Mutating a nanobody against a bacterial HTH OST-type domain

The target was a bacterial HTH OST-type domain-containing protein, with the sequence: MSKYDQLWQYIKDNKTGDFELSFDEIEKAAGPPIDHSFLHYKKELPDYGFEVKKISLKNKTVKFHQL

The starting nanobody, numbered sequentially along its chain, was: EVQLVESGGGLVQPGGSLRLSCAASGRTDDILKMAWFRQAPGQEREFVAGIDLIDGRTLYADSVRGRFTNSRDNSKNTLYLQMNSLRAEDTAVYYCAAQSEGDSDSLTGPEIFDYWGQGTLVTVSS

Folding the sequences together gives this model.
Amino acid sequence: MSKYDQLWQYIKDNKTGDFELSFDEIEKAAGPPIDHSFLHYKKELPDYGFEVKKISLKNKTVKFHQL
Amino acid sequence: EVQLVESGGGLVQPGGSLRLSCAASGRTDDILKMAWFRQAPGQEREFVAGIDLIDGRTLYADSVRGRFTNSRDNSKNTLYLQMNSLRAEDTAVYYCAAQSEGDSDSLTGPEIFDYWGQGTLVTVSS
């Protein structure tokens, strides 16, 4: 299981289209807080039918897109 | 559409210090990583120091560890490189680099960086 598996499953089960999660919401859904390794693990998300579109450090948010 | 401008290079004696600055402008809120590279004549660009902006992770090349320090001023979108105990082999053009998109957590490969400055020359000589 990957570090972000619970987050990916949450997205697959609960989201459609384009949406945004805050860093706090990501930590809540995933368990660990977002860190630099997120850039590696986000490559798993297309297998769940989504992709990361933008990471905003200013807003502390991540935008997602349904494939 | 990120622009990087380096400053602070110059001539310094061995054992001396310099502080380089890299000012970022444009769409800077998308920047995820910043790094310093250097290139001496006839050499490939060499990683010097980097910072991952998501969590503040820093990494230094072994040749500069303990002598150089990366730091960042969040309010000015500026990356600094404090260079202490300079040696002749530190002579190079120093480049600032930034990544605003990507799916790698590496800091050291020049191919992962999207934006580059024009460079600032550091010469360490007696």

All structures and effects described here came from a structure prediction model, and real binding may differ.

The first mutant combined I31→L in CDR1, D52→S in CDR2 and Q99→D in CDR3. The old residues had no assignable contacts, since the starting design lacked a reliable pose. Predicted binding was greatly enhanced, and this became the working design. S52 hydrogen-bonded to and packed against target H36, L31 grazed target L57, and D99 made no lasting contact. A small, neutral hydroxyl plausibly suited the histidine, though no mutation was tested alone.

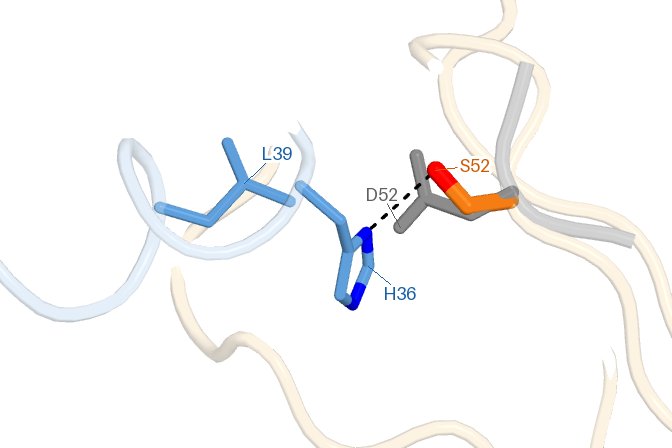
D52→S beside target H36 and L39, with the old side chain gray, the new one orange and the target's residues blue. Here and below, any dashes link polar atoms that lie close in one sampled model; only those that persist from model to model count as bonds in the text.

Next came L32→A, I54→M and S104→D. L32 had rested on target I55 and L57, I54 on target D35, H36, L39 and L57, while S104 brushed target L39 and K43. The combination seemed to hurt modelled binding badly. No reliable pose remained, perhaps because a shorter alanine and a flexible methionine fitted the largely hydrophobic patch poorly.

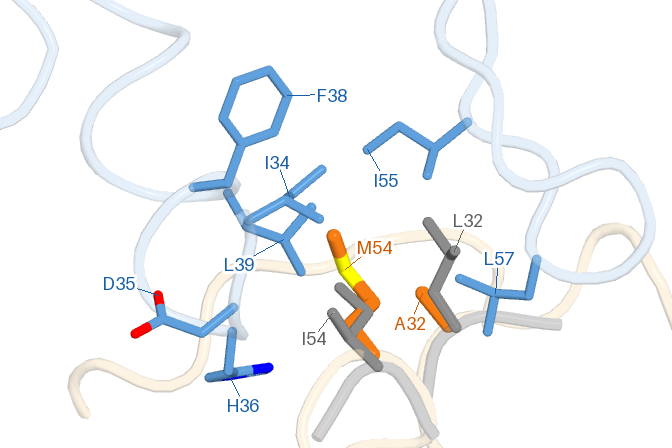
I54→M and L32→A, overlaid on the earlier pose, near target H36, L39, I55 and L57.

L31→F, D55→L and L107→I followed. The leucines had only skimmed target L57 and H36, respectively. D55 had packed on target D35 and H36 and hydrogen-bonded to the H36 backbone, despite sharing D35's charge. The mutations rendered the binder far less potent in prediction. Its placement became uncertain, possibly because leucine could not supply that hydrogen bond.

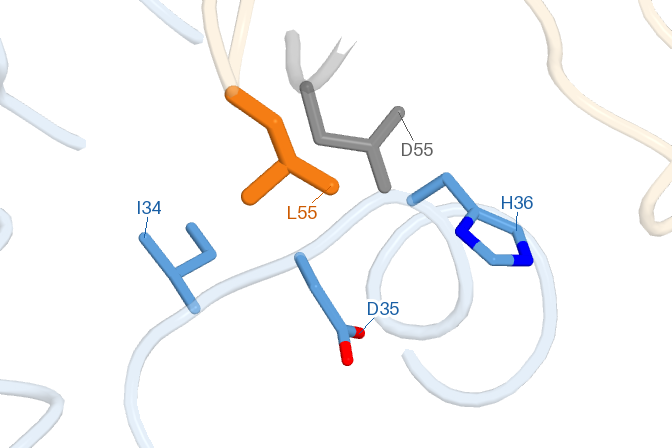
D55→L beside target I34, D35 and H36.

In CDR3, D103→E and L107→P replaced residues that lightly touched target K43 and H36, respectively. This form was predicted to perform far worse than the working design. E103 made a backbone hydrogen bond to target K43, but P107 had no lasting contact and binder D105 came off target L39. Proline's rigid ring may have distorted the loop.

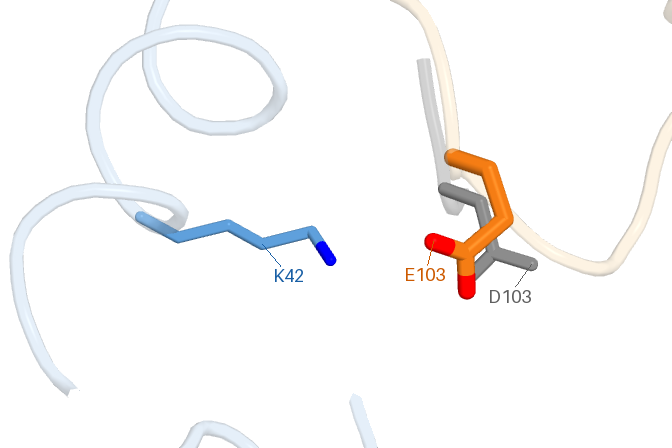
D103→E near target K42.

L31→I and L107→Y altered the light contacts with target L57 and H36. Here computed binding got better, and the mutant became the working design, keeping S52 and D99. The restored I31 still only grazed target L57, whereas Y107 packed on target H36, as did binder D105. An aromatic ring can lie well against histidine, which may have helped.

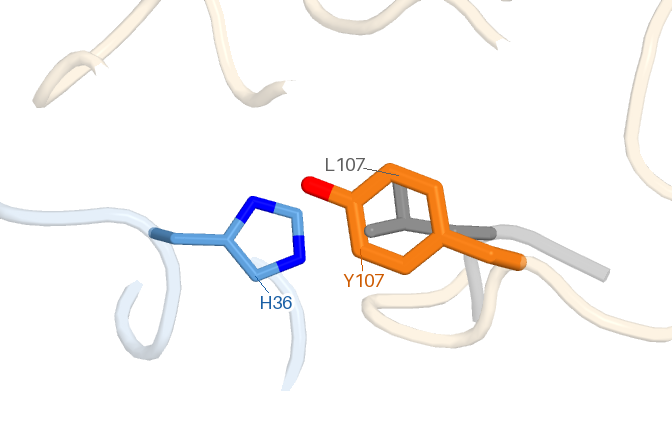
L107→Y beside target H36.

Another mutant carried K33→M, D105→S and I112→V. K33 had leaned on target H36, and I112 had no stable contact. D105 had packed on target H36, L39 and H40, with a backbone hydrogen bond to H36. The binder was expected to attach less firmly. M33 stayed on H36 and V112 remained free, while the shorter S105 kept the hydrogen bond but lost the H36 packing, a possible cause.

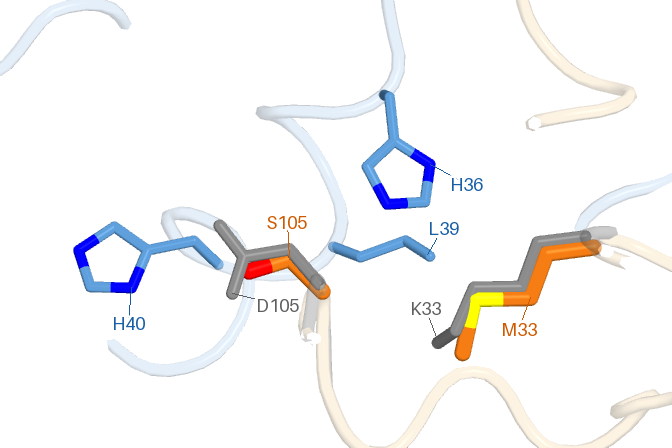
D105→S and K33→M near target H36, L39 and H40.

D29→G, G102→S and Y107→H were examined together. D29 had formed a salt bridge with target K58, G102 a backbone hydrogen bond with target K42, and Y107 had lain against target H36. Predicted binding was sharply diminished. The model could not settle on a pose; losing the charge pair or glycine's backbone freedom could each have contributed.

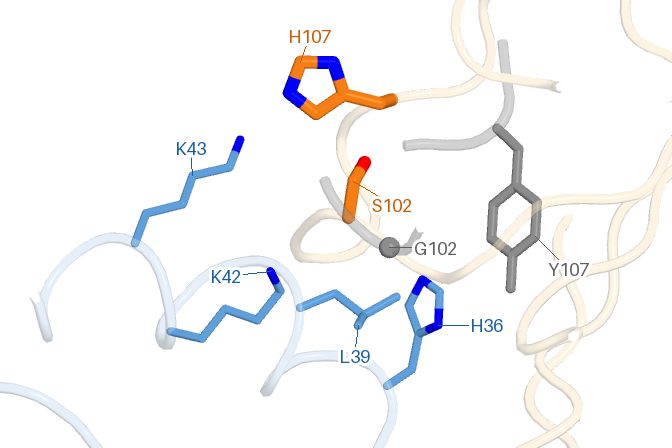
G102→S and Y107→H, overlaid on the earlier pose, near target H36, K42 and K43.

Y107→L exchanged the ring on target H36, while G109→E and I112→V changed residues with no stable contact. The set seemed about neutral for modelled binding, and the working design was kept. L107 packed on H36, although binder D105 no longer did, and E109 and V112 stayed unengaged. Tyrosine was apparently not essential, which tempered the case for its ring.

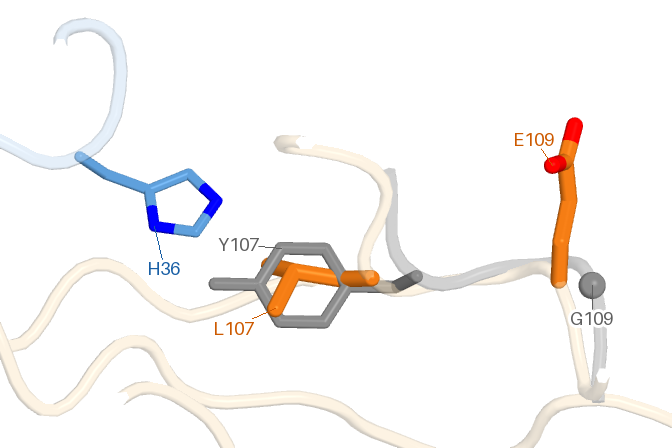
Y107→L and G109→E with target H36.

S52→A and D105→Y changed two residues that both hydrogen-bonded to and packed on target H36. They rendered the binder much less potent in the model. No dependable pose emerged. Alanine lacks serine's hydroxyl and tyrosine is much bulkier than aspartate, so either might have disturbed the fit.

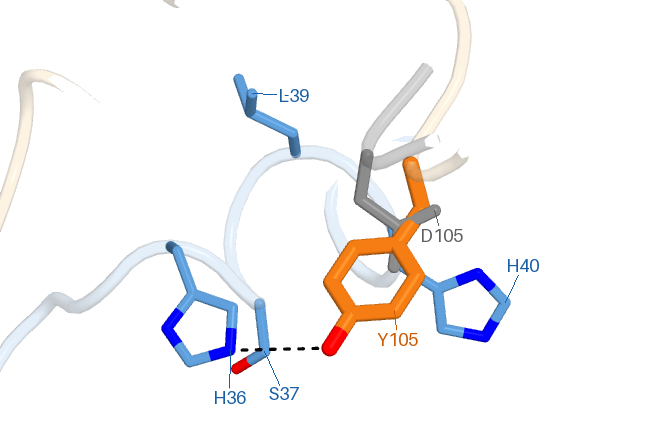
D105→Y among target H36, S37, L39 and H40.

In CDR2, I54→D was paired with R57→N. I54 had nestled against target I34, D35, H36, L39 and L57, while R57 had no persistent partner. This form was computed to perform far worse than the working design. It had no trustworthy pose, probably because a carboxylate sat badly among hydrophobic residues and beside the target's acidic D35.

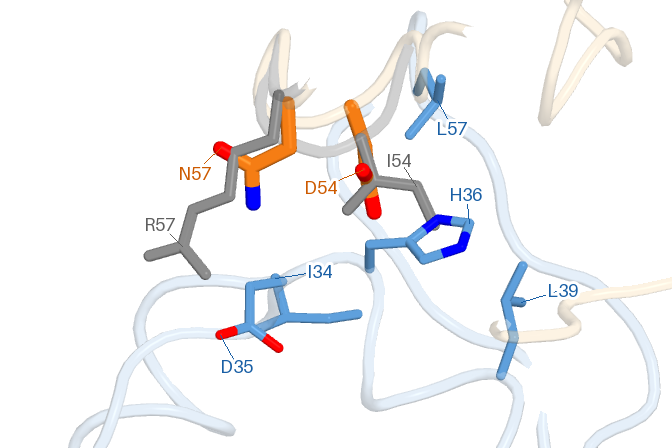
I54→D and R57→N, overlaid on the earlier pose, near target I34, D35, H36, L39 and L57.

K33→M and D105→S, both at residues touching target H36, returned alongside D103→E. D103 had made a backbone hydrogen bond to target K43. This time predicted binding got much worse. M33 and E103 preserved their contacts, but S105 retained only its backbone bond, losing the packing on target H36, L39 and H40. The longer E103 may have shifted the loop.

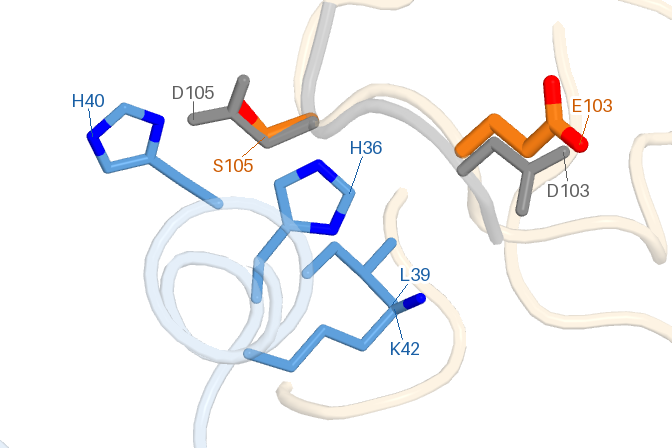
D105→S and D103→E near target H36, L39, H40 and K42.

D105→S was then joined with Y107→L, again replacing two residues packed on target H36. Carrying these, the binder was expected to hold less firmly. L107 stayed on H36 and binder R57 joined it, while S105 packed only on target L39 and H40. Because Y107→L had been tolerated in another combination, serine was the likelier cause.

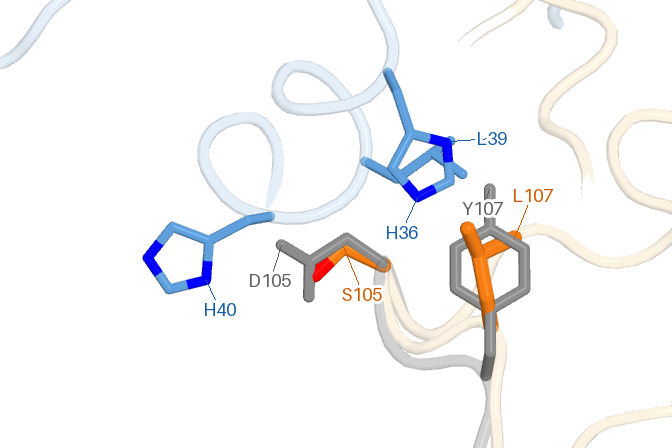
D105→S and Y107→L beside target H36, L39 and H40.

L53→H and D105→Y were examined next. L53 had just reached target L57, and D105 had spanned target H36, L39 and H40. Modelled binding was diminished. H53 remained a marginal contact, and Y105, like serine, kept the backbone bond without packing on H36. Since a pose survived with tyrosine here, S52→A probably contributed to the earlier collapse.

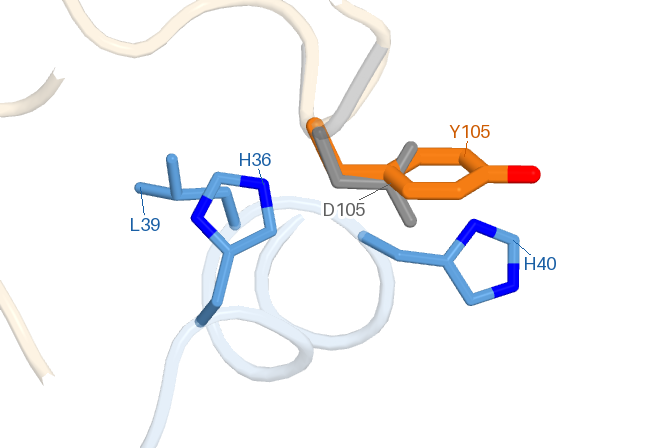
D105→Y beside target H36, L39 and H40.

M34→E, S52→F and Y107→L came together. M34 had no regular target contact, whereas S52 and Y107 both met target H36. The trio seemed to hurt predicted binding severely. No credible pose was found. Phenylalanine removed the hydroxyl and may have crowded H36, while glutamate at a usually buried position could have unsettled the nanobody itself.

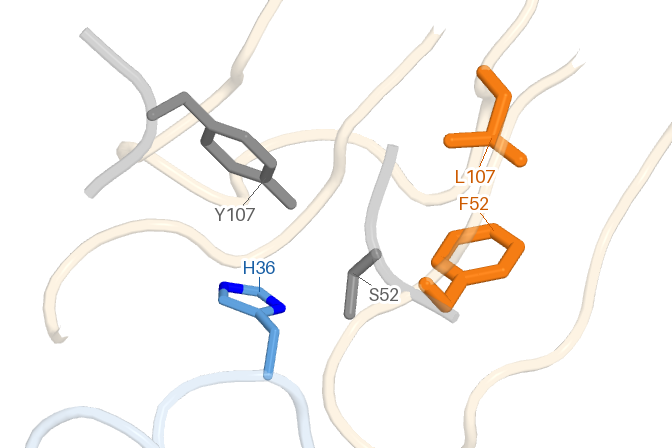
S52→F and Y107→L with target H36.

L32→F, D105→E and Y107→P replaced the leucine on target I55 and L57 and two CDR3 residues on target H36. They rendered the binder far less potent in prediction. The pose shifted: F32 added target L39, E105 moved to target S37, and P107 lost contact. Binder D103 gained packing on target L39 and a salt bridge to target K43, but the D29 salt bridge, G102 hydrogen bond and D55 packing on H36 disappeared. Proline may again have reshaped CDR3.

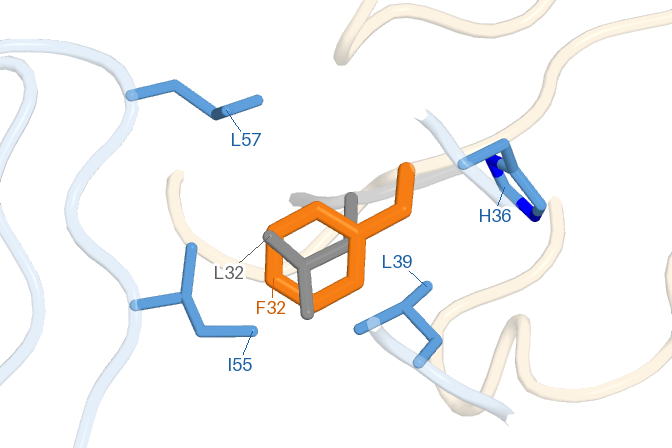
L32→F among target H36, L39, I55 and L57.

D30→E lengthened a residue salt-bridged to target K54, and D55→F replaced the aspartate bonded to the target H36 backbone. This form was predicted to perform far worse than the working design. As with leucine at 55, no reliable pose remained, suggesting that the polar contact mattered more than relieving repulsion from target D35.

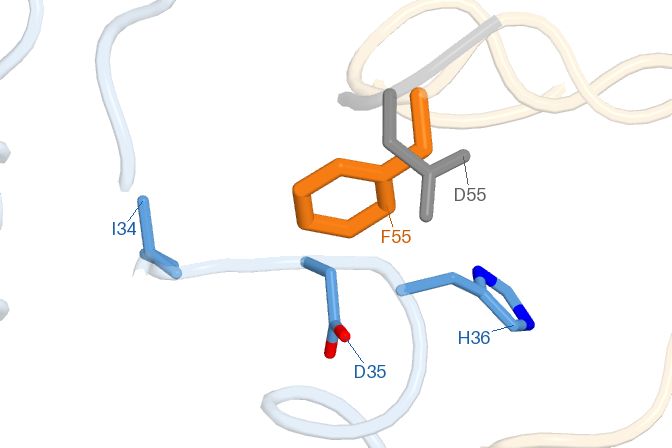
D55→F beside target I34, D35 and H36.

The best design was therefore the fifth mutant, differing from the start by D52→S, Q99→D and L107→Y. It was predicted to bind far better than the start, with moderate confidence in its interface.

Its sequence was: EVQLVESGGGLVQPGGSLRLSCAASGRTDDILKMAWFRQAPGQEREFVAGISLIDGRTLYADSVRGRFTNSRDNSKNTLYLQMNSLRAEDTAVYYCAADSEGDSDSYTGPEIFDYWGQGTLVTVSS

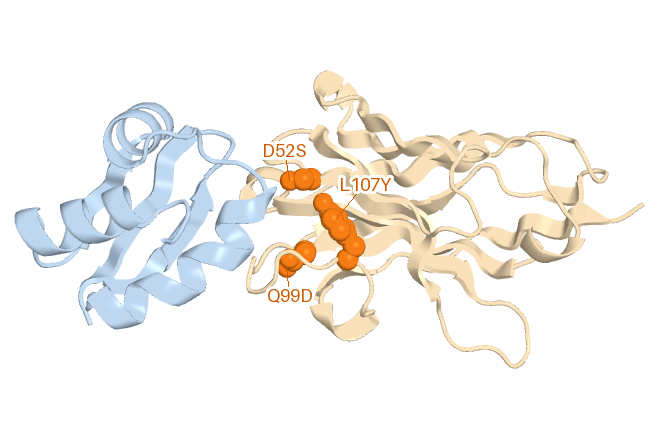
The final complex, with the target pale blue, the binder pale orange and the side chains that differ from the start as orange spheres.

The predictions favored a binder that surrounded target H36 with a small hydroxyl at 52, aspartates at 55 and 105, K33, and tyrosine or perhaps leucine at 107. They favored branched hydrophobic residues at binder 32 and 54 against the patch containing target L39, I55 and L57. At the edges, binder D29 and D30 paired with target K58 and K54, while the backbone of G102 and D103 bonded to target K42 and K43.

Although mutations were never tested singly, the predictions argued against proline at 107, charge at 54, hydrophobic replacements at 52 or 55, glutamate at 103, and resizing D105.